# Reading the interface of a minibinder for a Bradyrhizobium protein

A histidine sat almost at the tip of the target's chain, just ahead of a helix that presented small alanines and charged glutamates. The target was a metal binding domain-containing protein from Bradyrhizobium, and its partner was a helical minibinder of 88 residues. All structures and binding effects described here were computed, and none was measured.

Target sequence: MHPAAVQALFEEETKHLGPALCARRGWTMHRIDFPIINCSFNGCGRTPLRLTLTCDNWNELPPSIRLETPSGEPLRVLPPNPTGVFHAGPHHVTNLPFVCMRGSREYHTHPSHVTDYWDGCRGSSSYTIGGIMTQIWNAWLKGAG

Starting binder: SEENYQLIKAAYRDLFSLQRELKKKVRRREMTAEEAYRKVRENYRRWKKRLKKSALSRRDIDYVLAMNRRLARQFRARIRAIVRKLAQ

Co-folded model of the target and the binder:
């Protein structure tokens, strides 16, 4: 996809990730600056979960999603009892724990899921940038982090 | 060519915004699939005219228009899926 098209789609799909939504969901939006989204999920009496989405060829590719410490460094060790989509890995490309979920690049590039094609997901409301972030957030809400 | 980049970006932003609204209207039964297809075709013709009057090279215009045709095929497939779901 042309770089201008990638940026236009990113902007269209992130324009609703504003202060009101972030306040309602307990999100701290550190950065939205194409192709990067850096956001923390807060609440539930837990250490915030911080993540960076890199949407560098959106939506031909799903975002690459990095889990981070509160200071924005790569998260190298998951909290005890990870649940849902948070996988200790390490992922063979990043060497880090990762989000093992449809809509993450790390899921679709994992040897166990290489035939679960991103093309089957993209374009639906659940697999917009906001949809992907909402799915990760809901998974975080259900677990310890 | 910052101006050229912004023009191309505007063309795609307009298309994505339109397709999003049309899918929403079809899902809500406020618009037929045929009306949605017509609106996307009208938008294509409008942008084709505008791009041809711009400072963009013929190569860049052809690239943008080819991509818009690809996106229109994907849009029609998505609309068909929405209509099938509404029929259930």
């Amino acid at each position: 996809m042309h770089p201008a098209a990638v940026q236009a789609l990113f902007e269209e799909e992130t324009k609703h990730l504003g202060p009101a939504l972030c306040a309602r969901r307990g999100w701290t939006m550190h950065r939205i600056d194409f192709p990067i989204i850096n956001c923390s999920f807060n609440g539930c009496g837990r250490t915030p979960l911080r993540l960076t989405l890199t949407c560098d060829n959106w939506n031909e590719l799903p975002p690459s999603i990095r889990l981070e410490t509160p200071s924005g460094e790569p998260l190298r060790v998951l909290p005890p009892n990870p649940t849902g989509v948070f996988h200790a890995g390490p992922h063979h490309v990043t060497n880090l724990p990762f989000v093992c979920m449809r809509g993450s690049r790390e899921y679709h590039t994992h040897p166990s899921h290489v035939t679960d094609y991103w093309d089957g997901c993209r374009g639906s409301s659940s697999y917009t940038i906001g949809g992907i972030m909402t799915q990760i957030w809901n998974a975080w809400l259900k677990g310890a982090g | 060519s910052e101006e050229n980049y912004q023009l191309i970006k505007a063309a795609y932003r307009d298309l994505f915004s339109l397709q999003r609204e049309l899918k929403k209207k079809v899902r809500r039964r406020e618009m037929t699939a045929e009306e949605a297809y017509r609106k996307v075709r009208e938008n294509y013709r409008r942008w084709k005219k505008r791009l041809k009057k711009s400072a963009l090279s013929r190569r860049d215009i052809d690239y943008v228009l080819a991509m818009n045709r690809r996106l229109a095929r994907q849009f029609r497939a998505r609309i068909r899926a929405i209509v099938r779901k509404l029929a259930q």

At the start, binder helix 1 lay along the target helix spanning P3 to E12. Binder helix 3 reached the target's loops at that histidine, H2, and at E60 and R122. Each candidate was made from the best design so far, called the parent, and only an improvement was carried forward.

## 1. Y5W/K23Y

Relative to the parent, Y5W/K23Y made a far poorer predicted binder. On binder helix 1, Y5 had rested against target P3 and A4 and hydrogen-bonded to Q7, while binder K23 had no lasting contact. The candidate could not be placed reliably on the target, so neither replacement could be singled out.

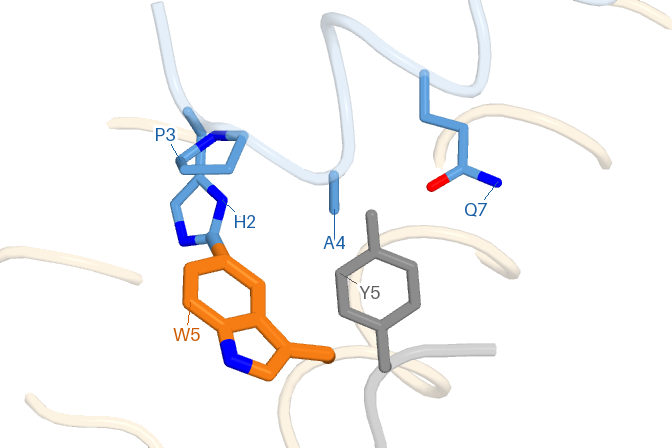
Y5W near target H2, P3, A4 and Q7, with the old side chain gray, the new one orange and target residues blue. Dashes in these pictures mark polar contacts in a single prediction; the description keeps to bonds found in a majority of the models.

## 2. Y63L/Q74E

Y63L/Q74E was a predicted winner for binding and became the parent. On binder helix 3, L63 gave up the tyrosine's packing and backbone hydrogen bond with target H2. Binder Q74 had only grazed target R122, whereas E74 formed a salt bridge with it, hydrogen-bonded to target N59 and lay against G123. Pairing a carboxylate with arginine plausibly helped, although the two replacements were never tested apart.

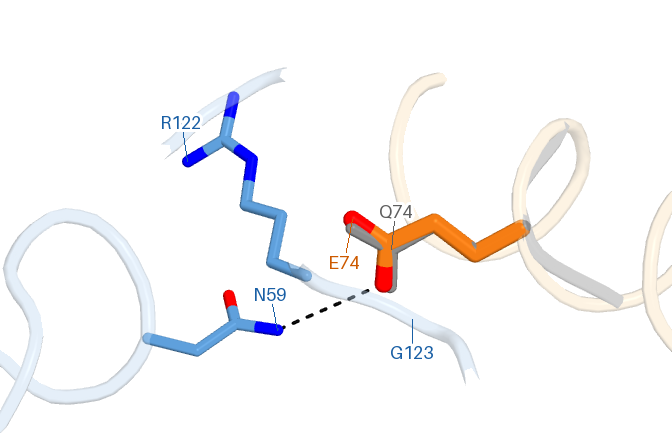
Q74E near target N59, R122 and G123, with the old binder laid onto the new pose.

## 3. Y5T/R13H

With Y5T/R13H, the binder's modelled hold was weaker. On helix 1, the short T5 only brushed target A4, losing the tyrosine's contacts with P3 and Q7. Binder H13 met target A8 but exchanged a salt bridge to E11 for a hydrogen bond. Either loss could have mattered.

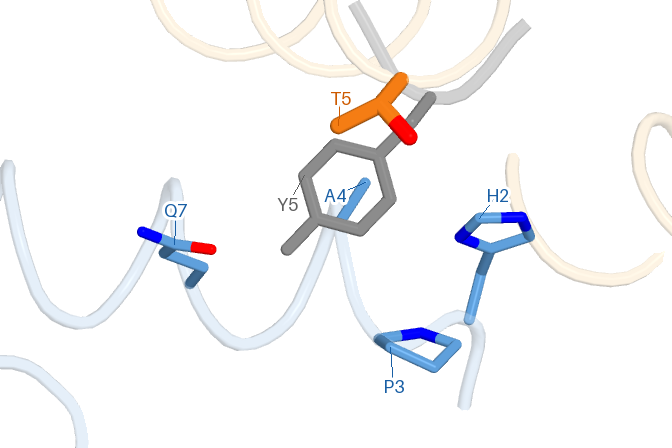
Y5T beside target H2, P3, A4 and Q7.

## 4. K9I

K9I made the design a poorer predicted binder than its parent. Binder K9, on helix 1, had lain along target Q7 and formed a salt bridge with E11; isoleucine touched target A8 instead. A small hydrophobic contact apparently could not replace lysine's reach and positive charge.

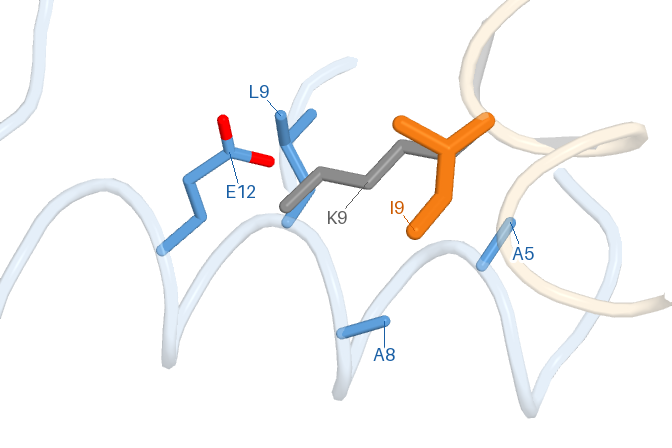
K9I near target A5, A8, L9 and E12, with the old binder laid onto the new pose.

## 5. Y5Q

Y5Q came out a loser for computed binding. Glutamine can form hydrogen bonds, yet it did not keep the one to target Q7, and it scarcely reached A4. Binder K9 also lost its salt bridge to target E11. This suggested that position 5 needed a broad ring to cover the start of the target helix.

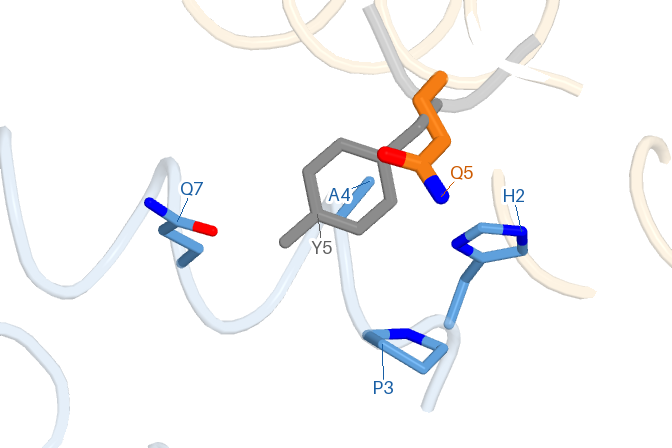
Y5Q beside target H2, P3, A4 and Q7.

## 6. R20N

In the R20N candidate, the predicted hold was essentially unchanged, and the parent was kept. Binder R20, further along helix 1, had paired with target E12 while sitting near the like charge of K15. Asparagine hydrogen-bonded to the same glutamate. Losing an attraction and a repulsion together may have balanced out.

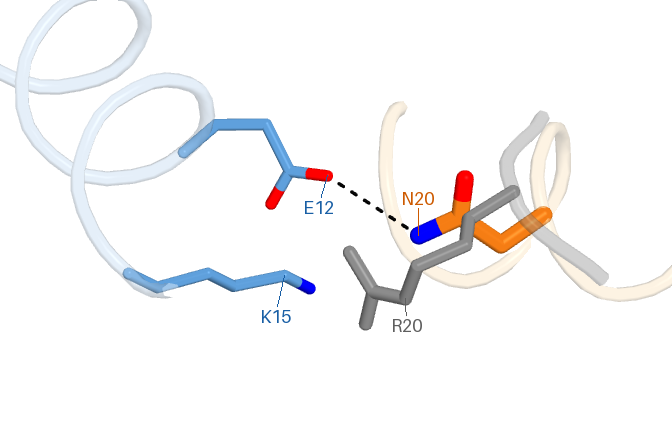
R20N beside target E12 and K15.

## 7. R70I

Compared with the parent, R70I gave a poorer binder in the model. From helix 3, R70 had hydrogen-bonded to target N59, formed a salt bridge with E60 and leaned on R122 despite their shared charge. Isoleucine kept none of these, and binder M67, E74 and R78 each lost some packing. The cost may have reflected this wider loosening of helix 3.

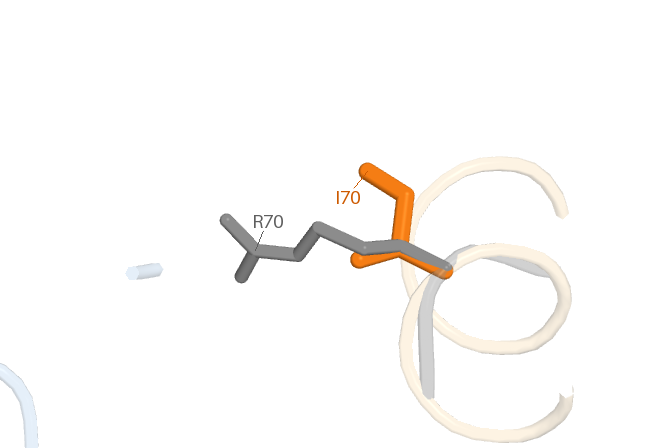
R70I, with the old binder laid onto the new pose and no target residue near enough to draw.

## 8. R70W/E74Y

R70W/E74Y was a loser for predicted binding. Both rings found partners: binder W70 lay against target N59 and R122, while binder Y74 covered target R122 and G123 and hydrogen-bonded to the R122 backbone. The salt bridges to target E60 and R122 were gone, however. Aromatic packing seemed a poor exchange on these polar loops, though the cost could not be divided between the replacements.

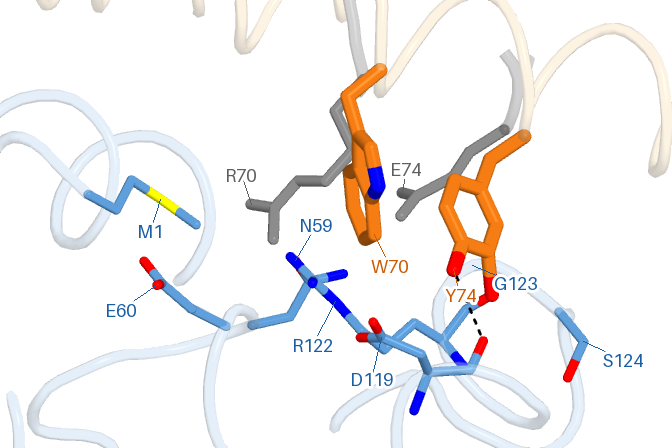
R70W/E74Y among target M1, N59, E60, D119, R122, G123 and S124.

## 9. Y12F

With Y12F, the computed hold was far stronger, and this candidate became the parent. Either ring, on binder helix 1, sat against target A5. Nearby, binder I8 gained contact with target A5 and binder K9 with target A4. Removing the hydroxyl may have spared a polar group from burial against a nonpolar surface, but the modest contact changes did not fully explain so large a gain.

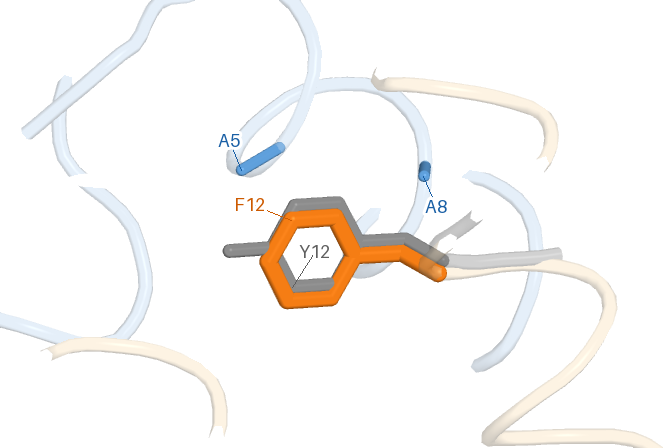
Y12F beside target A5 and A8.

## 10. D60E

D60E made a binder predicted to be about equivalent to the parent, and it was not kept. On helix 3, binder D60 had touched target H2, whereas the longer glutamate found no regular partner. Binder R70 also lost its salt bridge, hinting that neither contact was essential.

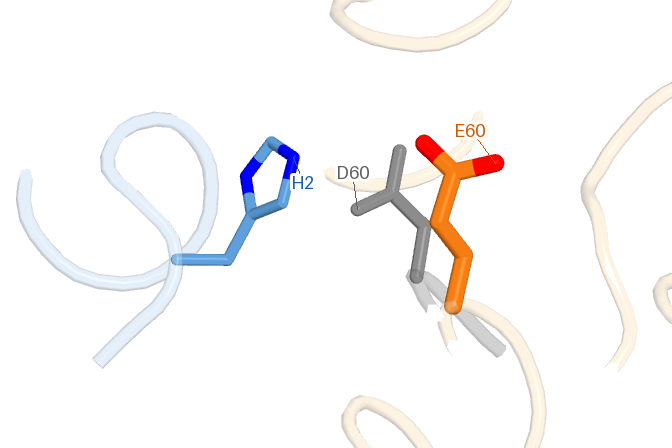
Binder D60E beside target H2.

## 11. R70E

R70E proved neutral for modelled binding, so arginine stayed. The glutamate made no lasting target contact and the pose shifted, bringing binder K9 onto target A8 and binder F16 onto target A5. These helix 1 gains may have offset the loss. Given the earlier R70I result, the arginine's value seemed to depend on the parent and the pose.

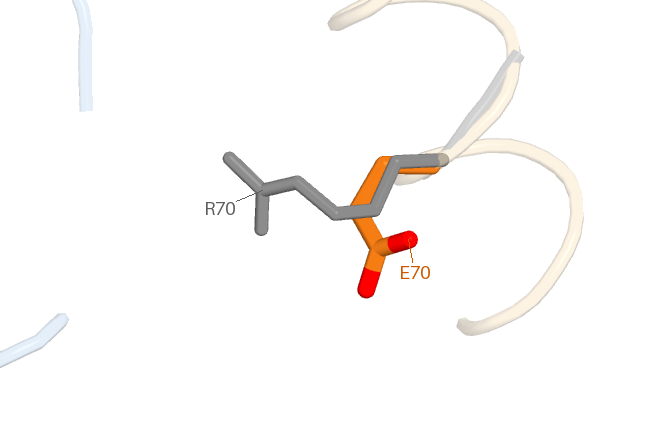
R70E, with the old binder laid onto the new pose and no target residue near enough to draw.

## 12. Y5W

With Y5W alone, the expected hold was about the same, and tyrosine was retained. Tryptophan lost the hydrogen bond to target Q7 but covered P3 and A4 and reached H2, supporting the idea that ring surface mattered most here. It also cast suspicion on K23Y in the first candidate, although that parent had been different.

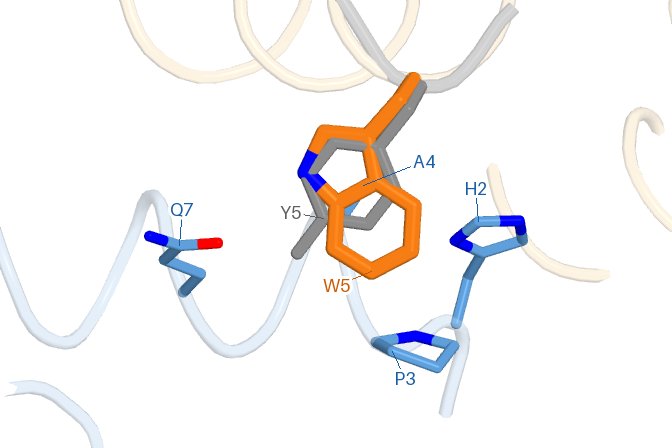
Y5W beside target H2, P3, A4 and Q7.

## 13. I8E

Relative to the parent, I8E made a better predicted binder and was carried forward. On helix 1, isoleucine had touched target H2, A4 and A5; glutamate kept only H2. Binder F12 now extended its contacts to target H2 and A4, and binder K9 met target A8. Removing the branched side chain may have let the ring settle closer. A carboxylate might also suit the histidine, though no salt bridge appeared.

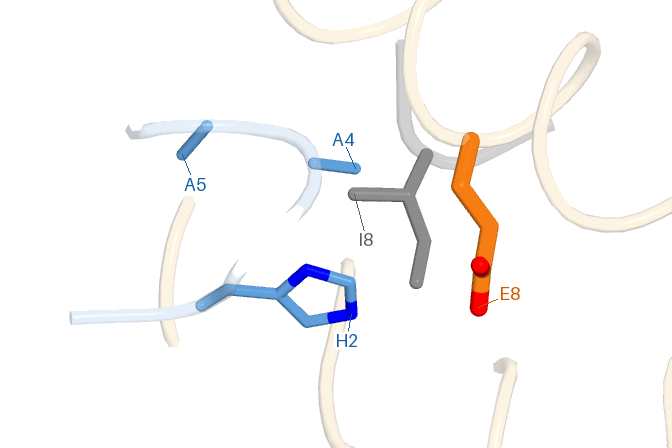
I8E beside target H2, A4 and A5.

## 14. E8H

E8H was a loser for computed binding. The binder's new histidine still lay against target H2, but binder V64 lost its contact there and binder R20 lost its salt bridge to target E12. Simply touching H2 was evidently insufficient; glutamate's charge or flexibility may have set it apart from both histidine and isoleucine.

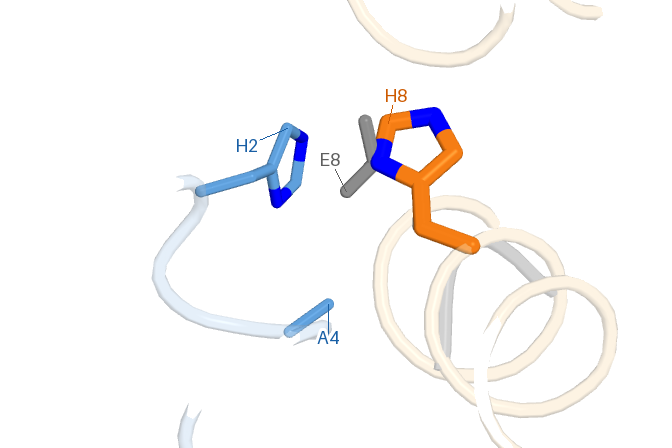
E8H beside target H2 and A4.

## 15. L63I

In the L63I candidate, the modelled hold was about unchanged, and leucine stayed. Both isomers only skimmed target H2 from binder helix 3. Moving a branch point presumably mattered little at the edge of the interface.

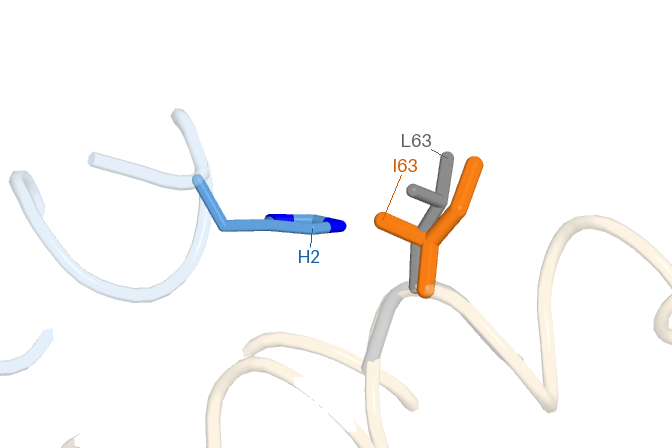
L63I beside target H2.

## 16. F16K

F16K made a far poorer predicted binder than the parent. From helix 1, F16 had spanned target A5, A8, L9 and E12, in the middle of the helical face. With lysine, no dependable binding arrangement emerged. The likely cause was trading a broad hydrophobic ring for a charge on a mostly nonpolar patch, where shedding its surrounding water would be costly.

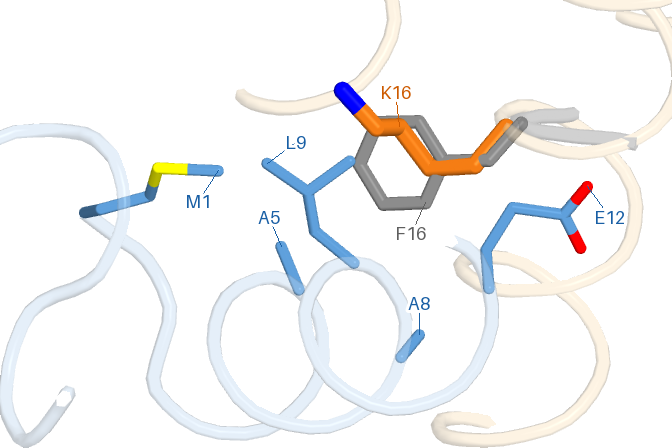
F16K near target M1, A5, A8, L9 and E12, with the candidate laid onto the earlier design's pose.

## 17. R13D/V64M

R13D/V64M came out a loser for predicted binding. On binder helix 1, R13 had formed a salt bridge with target E11, and aspartate put a like charge there instead. On helix 3, methionine touched target H2 as valine had. Repulsion was the more obvious explanation, but neither replacement was tried alone.

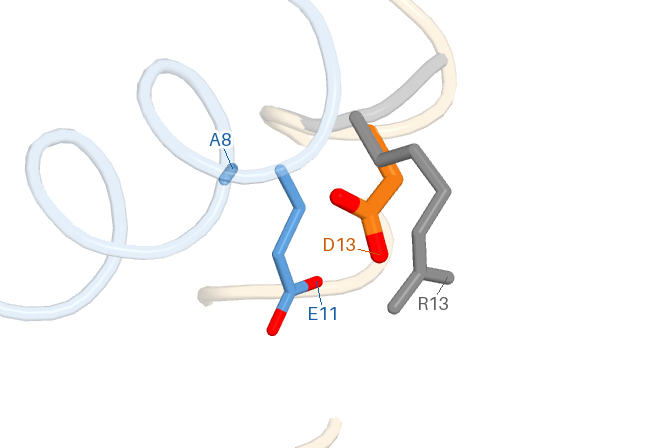
R13D beside target A8 and E11.

## 18. V64Y

With V64Y, the computed hold was much the same, and the parent stood. Despite its size, tyrosine on helix 3 made only glancing contact with target H2, where valine had packed. Gains elsewhere, including a salt bridge from binder R13 to target E12, may have compensated.

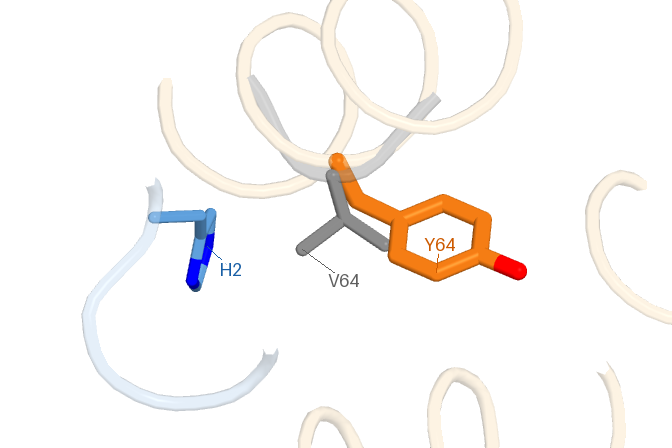
V64Y beside target H2.

## The resulting design and what the target favored

The best design was candidate 13, which carried I8E/Y12F/Y63L/Q74E. It was predicted to bind far better than the start, with a confidently modelled interface.

Final binder: SEENYQLEKAAFRDLFSLQRELKKKVRRREMTAEEAYRKVRENYRRWKKRLKKSALSRRDIDLVLAMNRRLAREFRARIRAIVRKLAQ

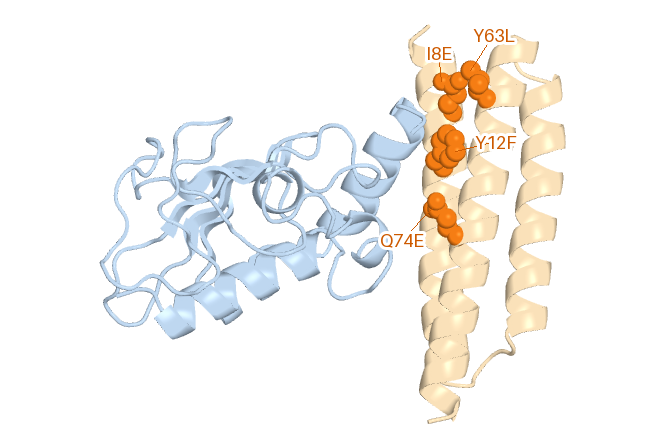
The whole final complex, with the target pale blue, the binder pale orange and the side chains that differ from the start as orange spheres.

The predictions favored aromatic side chains along binder helix 1, facing the target's alanine-rich helix. Position 5 accepted tyrosine or tryptophan, position 12 much preferred phenylalanine to tyrosine, and phenylalanine at 16 covered the patch around target L9. Charged residues bordered these rings: binder K9 and R13 paired with target E11, while glutamate did best at binder position 8, beside target H2.

On helix 3, the predictions favored E74 opposite target R122, with the caveat that it arrived together with L63. Binder R70 was a reasonable choice but not indispensable, and positions 20, 60, 63 and 64 each tolerated a single replacement. The changes to avoid, by these predictions, were a smaller polar residue at binder position 5, histidine at 8, lysine at 16, loss of the positive charges facing target E11, and isoleucine at 70 or paired aromatics at 70 and 74 against the polar loops.